# Mutating a minibinder against the HTLV-1 integrase catalytic domain

The target is the integrase catalytic domain of the Gag-Pro-Pol polyprotein from human T-cell leukemia virus 1.

Target sequence: RGLLPNHIWQGDITHFKYKNTLYRLHVWVDTFSGAISATQKRKETSSEAISSLLQAIAQLGKPSYINTDNGPAYISQDFLSMCTSLAIRHTTHVPYNPTSSGLVERSNGILKTLLYKYFTDRPDLPMDNALSIALWTINHLNVLTHCHKTRWQLHHSPRLQPIPETHSLI

Starting binder sequence: MPKTPEQERQDLIDWIAERREIARLFDEFARKHPGFKGTEAGTELARRVIRDLERQLDEVERR

This is the structural model for those sequences.
């Protein structure tokens, strides 16, 4: 778990099926704020994973660390080279840490629930539009019940600098 | 968690500088990998984010 915004992100590729079309959602979640970036792609290639990460970085800022599974898109030479070029530490395999997988799975669930609701209400809505609306809603409008703040408010907390005494725990 | 105008201004300056460095790094990566198309969308988005942050900074400085 991150100690501040843009410390540690988790990345995942999740599937969303609607009207016999299978979308691959490339998701990045900030483990401190819960802020979400997602792009829809038809495939799970390394170039798509790179594009999704670069778009997330453009929107949320640059993370110090990213954590993913060892899926082919994330272990490719191109993906690892991009991480090195951007000074991002990439780790794979979060063995025996159910809390980490719980966050990204909950984030995927929230996103998919909104997408299903939007398509039920507006079946003609283009996927990219639905995704943009869902992400904006999750980050800027949904208030987290435990703290009464949005994910975006947490992501822009005044603690943008690492806390020196605790950074060694990561 | 209300920020003072001075804190908001400094945060915007820092975020703009970060996004400019990100755009520069994306351009450098694209030069090293000329066949790769994944950087164009990210670079364009970073430039749009910079413009939006600059607008917000101008607004804070007028207050």
């Amino acid at each position: 778990r991150g100690l501040l915004p843009n410390h540690i992100w988790q990345g995942d590729i999740t599937h969303f099926k609607y009207k016999n079309t299978l979308y691959r959602l490339h998701v990045w979640v900030d483990t401190f704020s819960g802020a979400i970036s997602a792009t829809q792609k038809r495939k799970e290639t390394s170039s798509e994973a790179i594009s999704s990460l670069l778009q997330a970085i453009a929107q949320l800022g640059k993370p110090s660390y990213i954590n993913t599974d060892n899926g082919p898109a994330y272990i490719s030479q191109d993906f690892l080279s991009m991480c090195t070029s951007l000074a991002i530490r990439h780790t794979t395999h979060v063995p025996y840490n159910p809390t980490s997988s719980g966050l990204v799975e909950r984030s995927n669930g929230i996103l998919k629930t909104l997408l299903y609701k939007y398509f039920t209400d507006r079946p003609d809505l283009p996927m990219d539009n639905a995704l943009s609306i869902a992400l904006w809603t999750i980050n800027h409008l949904n208030v987290l019940t435990h703290c009464h703040k949005t994910r975006w408010q947490l992501h822009h907390s005044p603690r943008l600098q690492p806390i020196p005494e605790t950074h060694s725990l990561i | 968690m209300p920020k003072t105008p001075e804190q908001e201004r400094q945060d915007l300056i820092d975020w703009i500088a970060e996004r400019r460095e990100i755009a520069r790094l994306f351009d450098e990566f694209a030069r090293k990998h000329p066949g790769f198309k994944g950087t164009e969308a990210g670079t364009e988005l970073a430039r749009r984010v910079i413009r939006d942050l600059e607008r917000q900074l101008d607004e804070v400085e007028r207050r």

Every structure and every effect on binding here is a computational judgement of a predicted interface, not a measurement.

1. Consider Arg19→Leu in the binder's first helix and Gly38→Asn in the loop after it. Relative to the starting design, our current lead, predicted affinity is lowered. One mutation removes a charge and the other restricts a flexible backbone, but neither design is placed reliably on the target, so contacts cannot explain the loss.

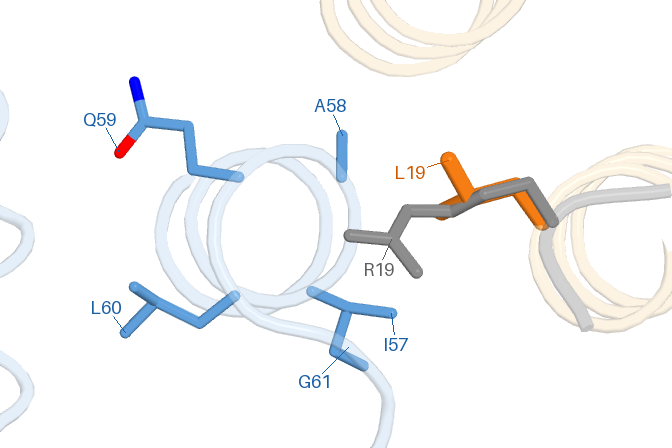
Arg19→Leu is shown near target Ile57 to Gly61, with the old side chain gray, the new one orange and the target's residues blue. The close-ups each come from a single predicted structure, whose polar contacts are dashed; the text follows the consensus of the predictions, so the two can differ.

2. The predicted outcome of Gln7→Glu with Arg19→Lys is no real change in binding. Both lie in the first helix, one adding a negative charge and the other preserving a positive one. The binder's placement remains uncertain, and the current lead stays.

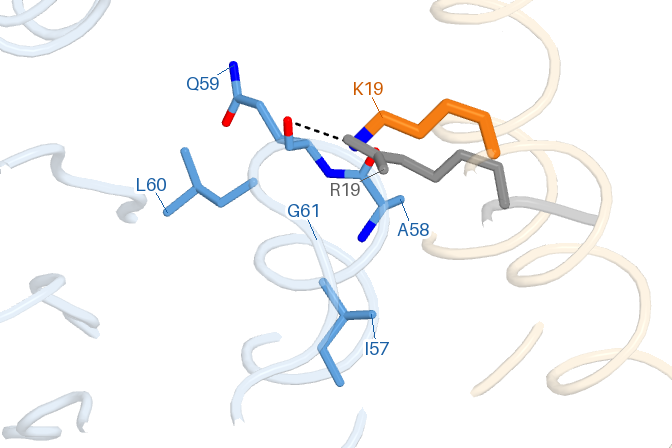
Arg19→Lys is shown with target Ile57 to Gly61.

3. Put simply, Leu25→Gly is predicted to make the binder stick slightly less tightly. Glycine tends to destabilize helices and may weaken the first one here, though there is no dependable model of the complex to check against. Leu25 is kept.

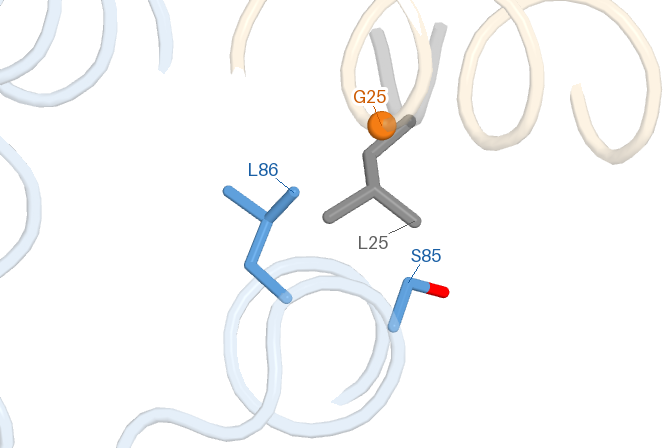
Leu25→Gly is shown with target Ser85 and Leu86.

4. If Lys3→His and Gly42→Gln are made, binding is expected to be comparable. His3, in the binder's N-terminal tail, lies against target Arg159 and Gln161 and hydrogen-bonds with both. Gln42, in the second helix, hydrogen-bonds to target Ser51 and rests on Leu54 and Gln55. The current lead has no trustworthy contacts to compare, yet these plausible ones bring no clear advantage, and the candidate is set aside.

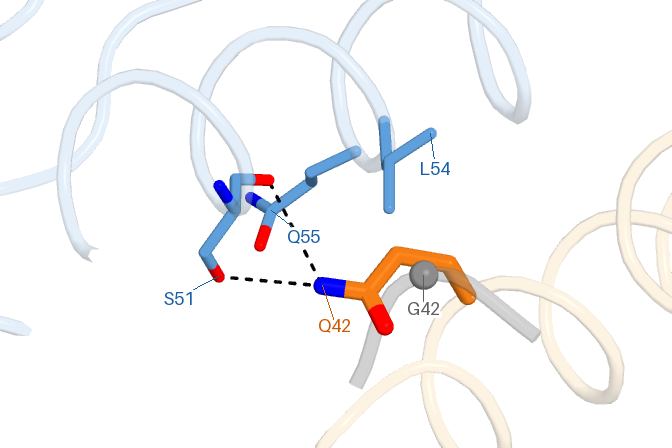
Gly42→Gln is shown with target Ser51, Leu54 and Gln55.

5. In the candidate carrying Arg19→Leu, Phe29→Leu and Thr39→Tyr, interaction with the target is predicted to be disfavoured. The first helix loses a charge and an aromatic ring, while the second gains a bulky ring. With no reliable placement before or after, the cause is unclear, and none of the three is kept.

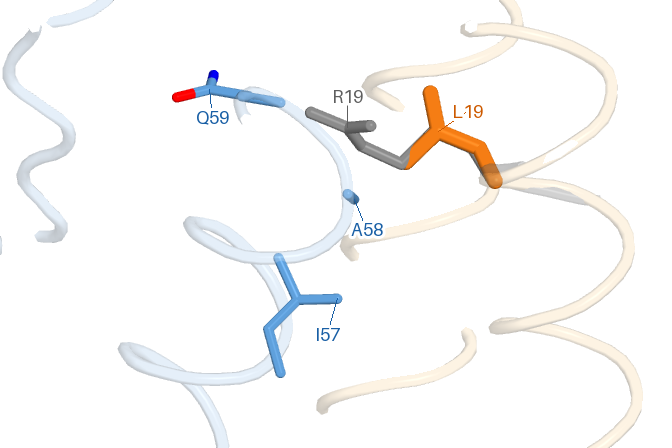
Arg19→Leu is shown with target Ile57, Ala58 and Gln59, with the old binder overlaid on the new pose.

6. Consider Glu18→Thr in the first helix and Ala46→Leu in the second. Computed affinity falls relative to the current lead, which stays. Threonine suits a helix less well than glutamate, but the mutations come together and neither design docks convincingly, so that is only a possible reason.

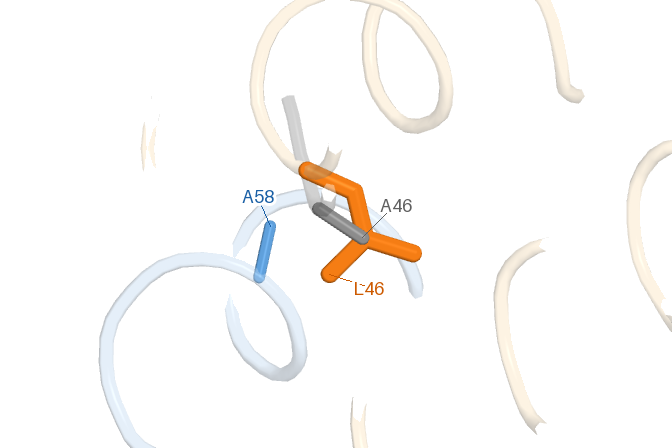
Ala46→Leu is shown with target Ala58.

7. The modelled outcome of Met1→Leu, at the tip of the tail, with Arg19→Lys is a loss of binding. Both swaps are chemically conservative, and there are again no dependable contacts to account for the result. The starting design remains the current lead.

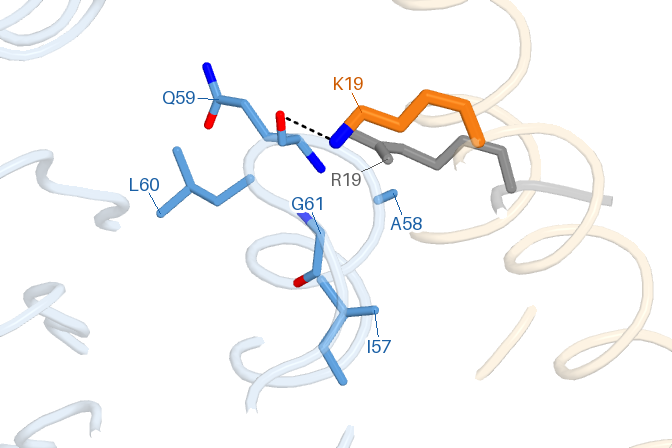
Arg19→Lys appears alongside target Ile57 to Gly61.

8. Put simply, Ile22→Met with Phe36→Pro is predicted to make the binder stick far more tightly. The binder now settles into a defined position. Met22, in the first helix, nestles against target Ile57 and Lys62, while Pro36, in the loop, only grazes target Ser47. Flexible methionine may fit where branched isoleucine cannot, or proline may shape the loop usefully; the pair does not separate these ideas. This candidate becomes the current lead.

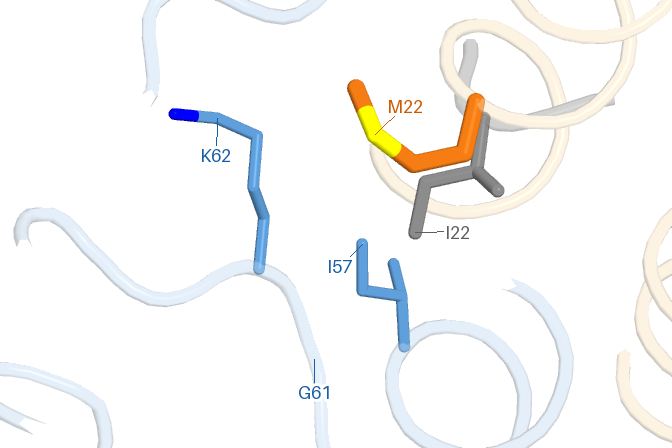
Ile22→Met is shown with target Ile57, Gly61 and Lys62.

9. If Arg19→Lys, Pro36→Ile and Ala41→Glu are made, binding is expected to be far better. Lys19 keeps arginine's hydrogen bond to the backbone of target Ala58, though not its packing there. Ile36 leans on target Asp78, where proline only brushed Ser47. In the second helix, binder Glu41 retains alanine's contact with target Gln55 and adds a salt bridge to target Lys41 and a hydrogen bond to Ser51. Elsewhere, binder Lys3, Leu12 and Trp15 gain contacts along target Leu160 to Pro162, while binder Leu25 leaves target Leu86 and binder Lys37 loses its salt bridge to target Asp78. No single mutation can take the credit, and all three enter the current lead.

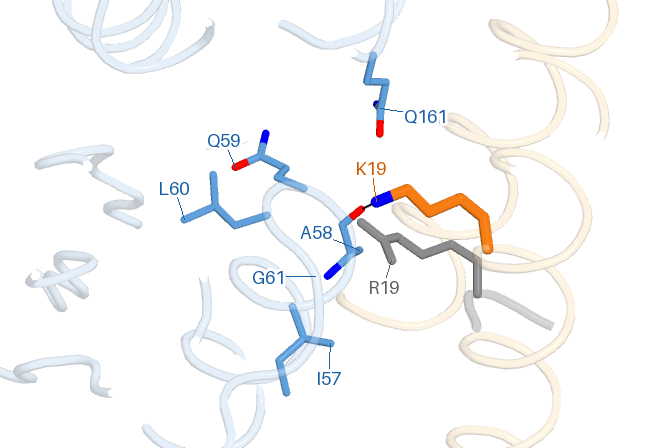
Arg19→Lys is shown with target Ile57 to Gly61 and Gln161.

10. With Lys3→Leu and Gln7→Glu, interaction is predicted to be disfavoured. Leu3 lies against target Arg159 and Leu160 but cannot make lysine's hydrogen bond to the Leu160 backbone. Glu7 only skims target Arg159, where glutamine had no lasting contact. Binder Asp11 gains a salt bridge to that arginine, yet binder Leu12 and Trp15 lose packing on the same target loop, which may outweigh the gain. The current lead stays.

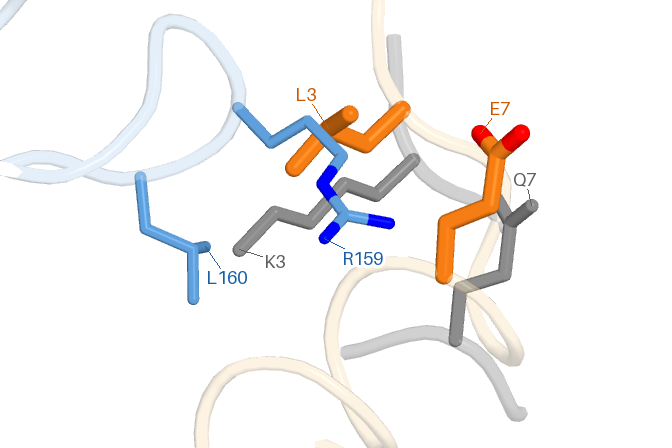
Lys3→Leu and Gln7→Glu are shown with target Arg159 and Leu160.

11. Consider Trp15→Ala with Glu41→Pro. Modelled affinity is lowered. The tryptophan, in the first helix, covers target His156, Arg159 and Gln161, whereas alanine scarcely reaches Gln161 and Pro162. Pro41 still meets target Gln55 but gives up the salt bridge and hydrogen bond. Lost bulk, lost polar contacts or proline's effect on the helix could each contribute, and both mutations are dropped.

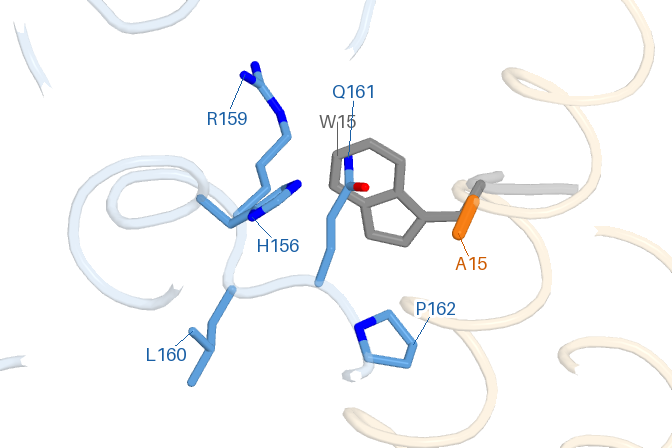
Trp15→Ala is shown with target His156 and Arg159 to Pro162.

12. The computed outcome of Asp52→Thr is a loss of binding. Asp52, in the second helix, sits near target Glu165, so removing its negative charge might seem helpful. However, Thr52 finds no stable partner, and binder Lys3, Asp11 and Leu12 lose contacts with the target loop, although binder Asp14 gains one. The local chemistry does not explain the result; the distant changes suggest a shift in how the binder sits. Asp52 stays.

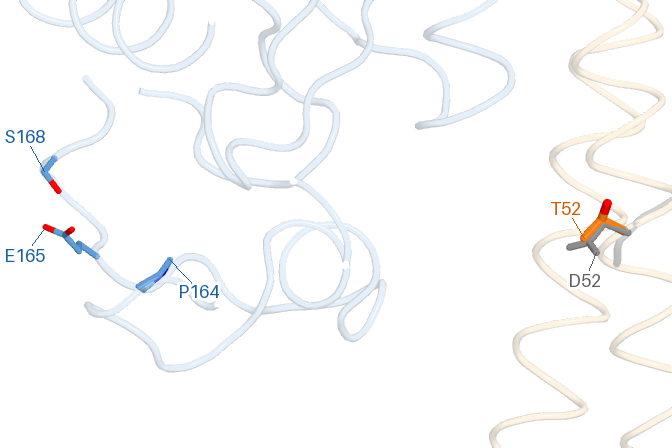
Asp52→Thr is shown with target Pro164, Glu165 and Ser168.

13. Put simply, Met1→Leu, Lys32→Gln and Ala46→Val are predicted to leave the binder sticking much as before. Position 1 stays out of steady contact, Gln32 in the first helix just reaches target Ser85, and Val46 presses on target Ala58, which alanine only grazed. Contacts lost by binder Lys3, Asp11 and Leu12 may offset that added packing. The current lead is unchanged.

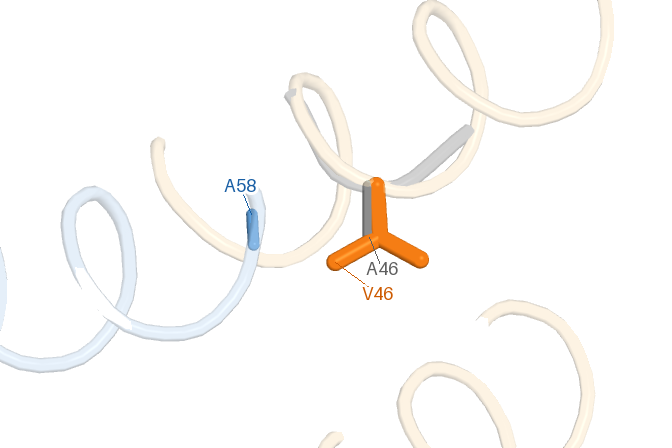
Ala46→Val is shown with target Ala58.

14. If Glu41→Ala and Val49→Ile are made, binding is expected to be comparable. Binder Ala41 keeps the contact with target Gln55 but loses the bonds to target Lys41 and Ser51. Further along the second helix, Ile49 meets target Ala58 more fully than valine does, and contacts near the binder's N-terminus rearrange. Either the salt bridge matters less than it appears to or the other changes compensate. Neither mutation is carried forward.

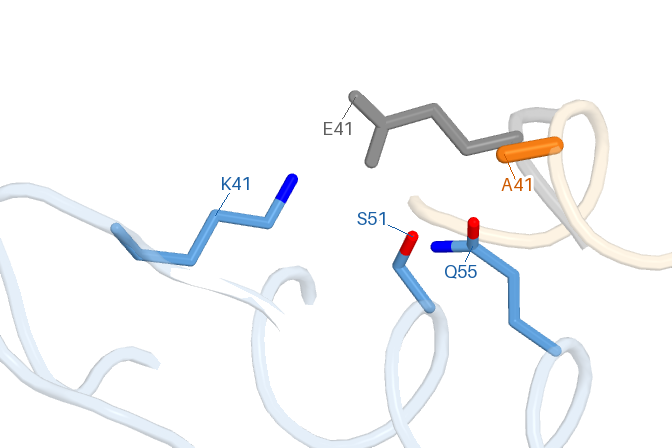
Binder Glu41→Ala is shown with target Lys41, Ser51 and Gln55.

15. With Trp15→Ile, interaction is predicted to be slightly favoured. Isoleucine keeps the packing against target Arg159 and Gln161 and gives up His156. The contacts do not explain the small gain, but they suggest that a medium-sized hydrophobic side chain is enough here. This candidate becomes the current lead.

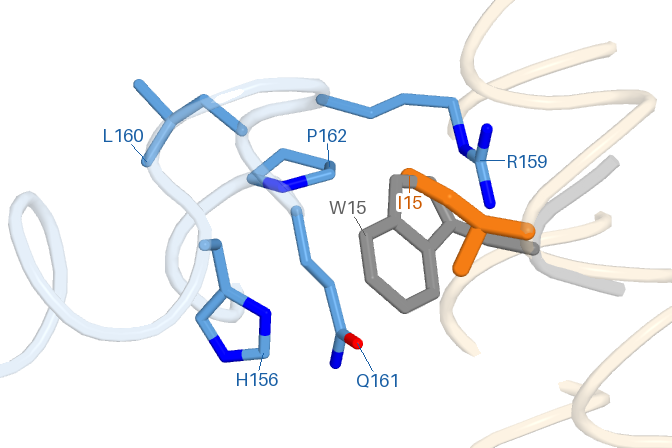
Trp15→Ile is shown with target His156 and Arg159 to Pro162.

The best design overall is candidate 15, which differs from the start by Trp15→Ile, Arg19→Lys, Ile22→Met, Phe36→Ile and Ala41→Glu. Its interface is modelled with confidence, and its predicted binding is far better than the starting design's.

Final binder sequence: MPKTPEQERQDLIDIIAEKREMARLFDEFARKHPGIKGTEEGTELARRVIRDLERQLDEVERR

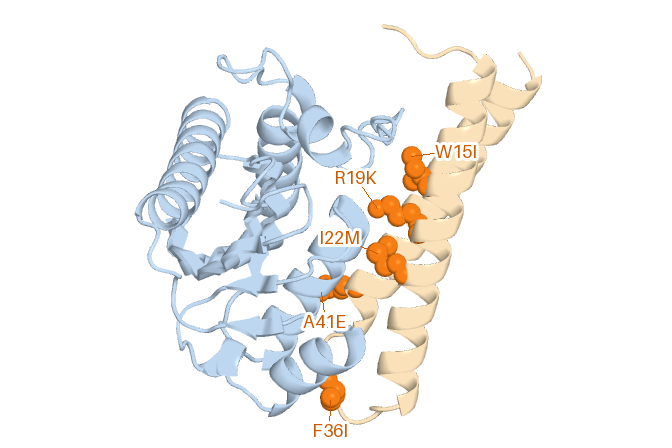
The whole final complex is shown with the target pale blue, the binder pale orange and the side chains that differ from the start as orange spheres.

For this target, the predictions favour a hydrophobic binder face laid across its helices. Binder Met22 and Phe26 together cover target Leu54, Ile57, Ala58 and Leu86, and binder Phe29 rests on target Ser81, Met82 and Ser85. From the second helix, Thr39 meets target Leu54, and Leu45 meets target Gln55, Ala58 and Gln59. The large gains come with Met22 and later Lys19, Ile36 and Glu41, always in combinations that change position 36. Polar contacts border this face: binder Lys19 and Gly38 bond to the target backbone, and binder Glu41 pairs with target Lys41, although alanine there does about as well when accompanied by Ile49.

Along the target loop from Arg159 to Glu165, the predictions favour mixed chemistry. Binder Leu12 and Ile15 supply aliphatic packing, supported by Asp11, Asp52 and Gln56, while binder Lys3 donates a hydrogen bond to the target backbone. Binder Glu18 and Arg55 offer opposite charges to target Arg159 and Glu165, respectively.

The predictions argue against threonine at binder position 52 and, mildly and only in the starting design, glycine at 25. Leucine at 3 or 19, alanine at 15 and proline at 41 also deserve caution, though each fares worse only alongside other mutations. A new contact or a relieved repulsion need not improve predicted binding, so judge each mutation by what happens across the whole interface.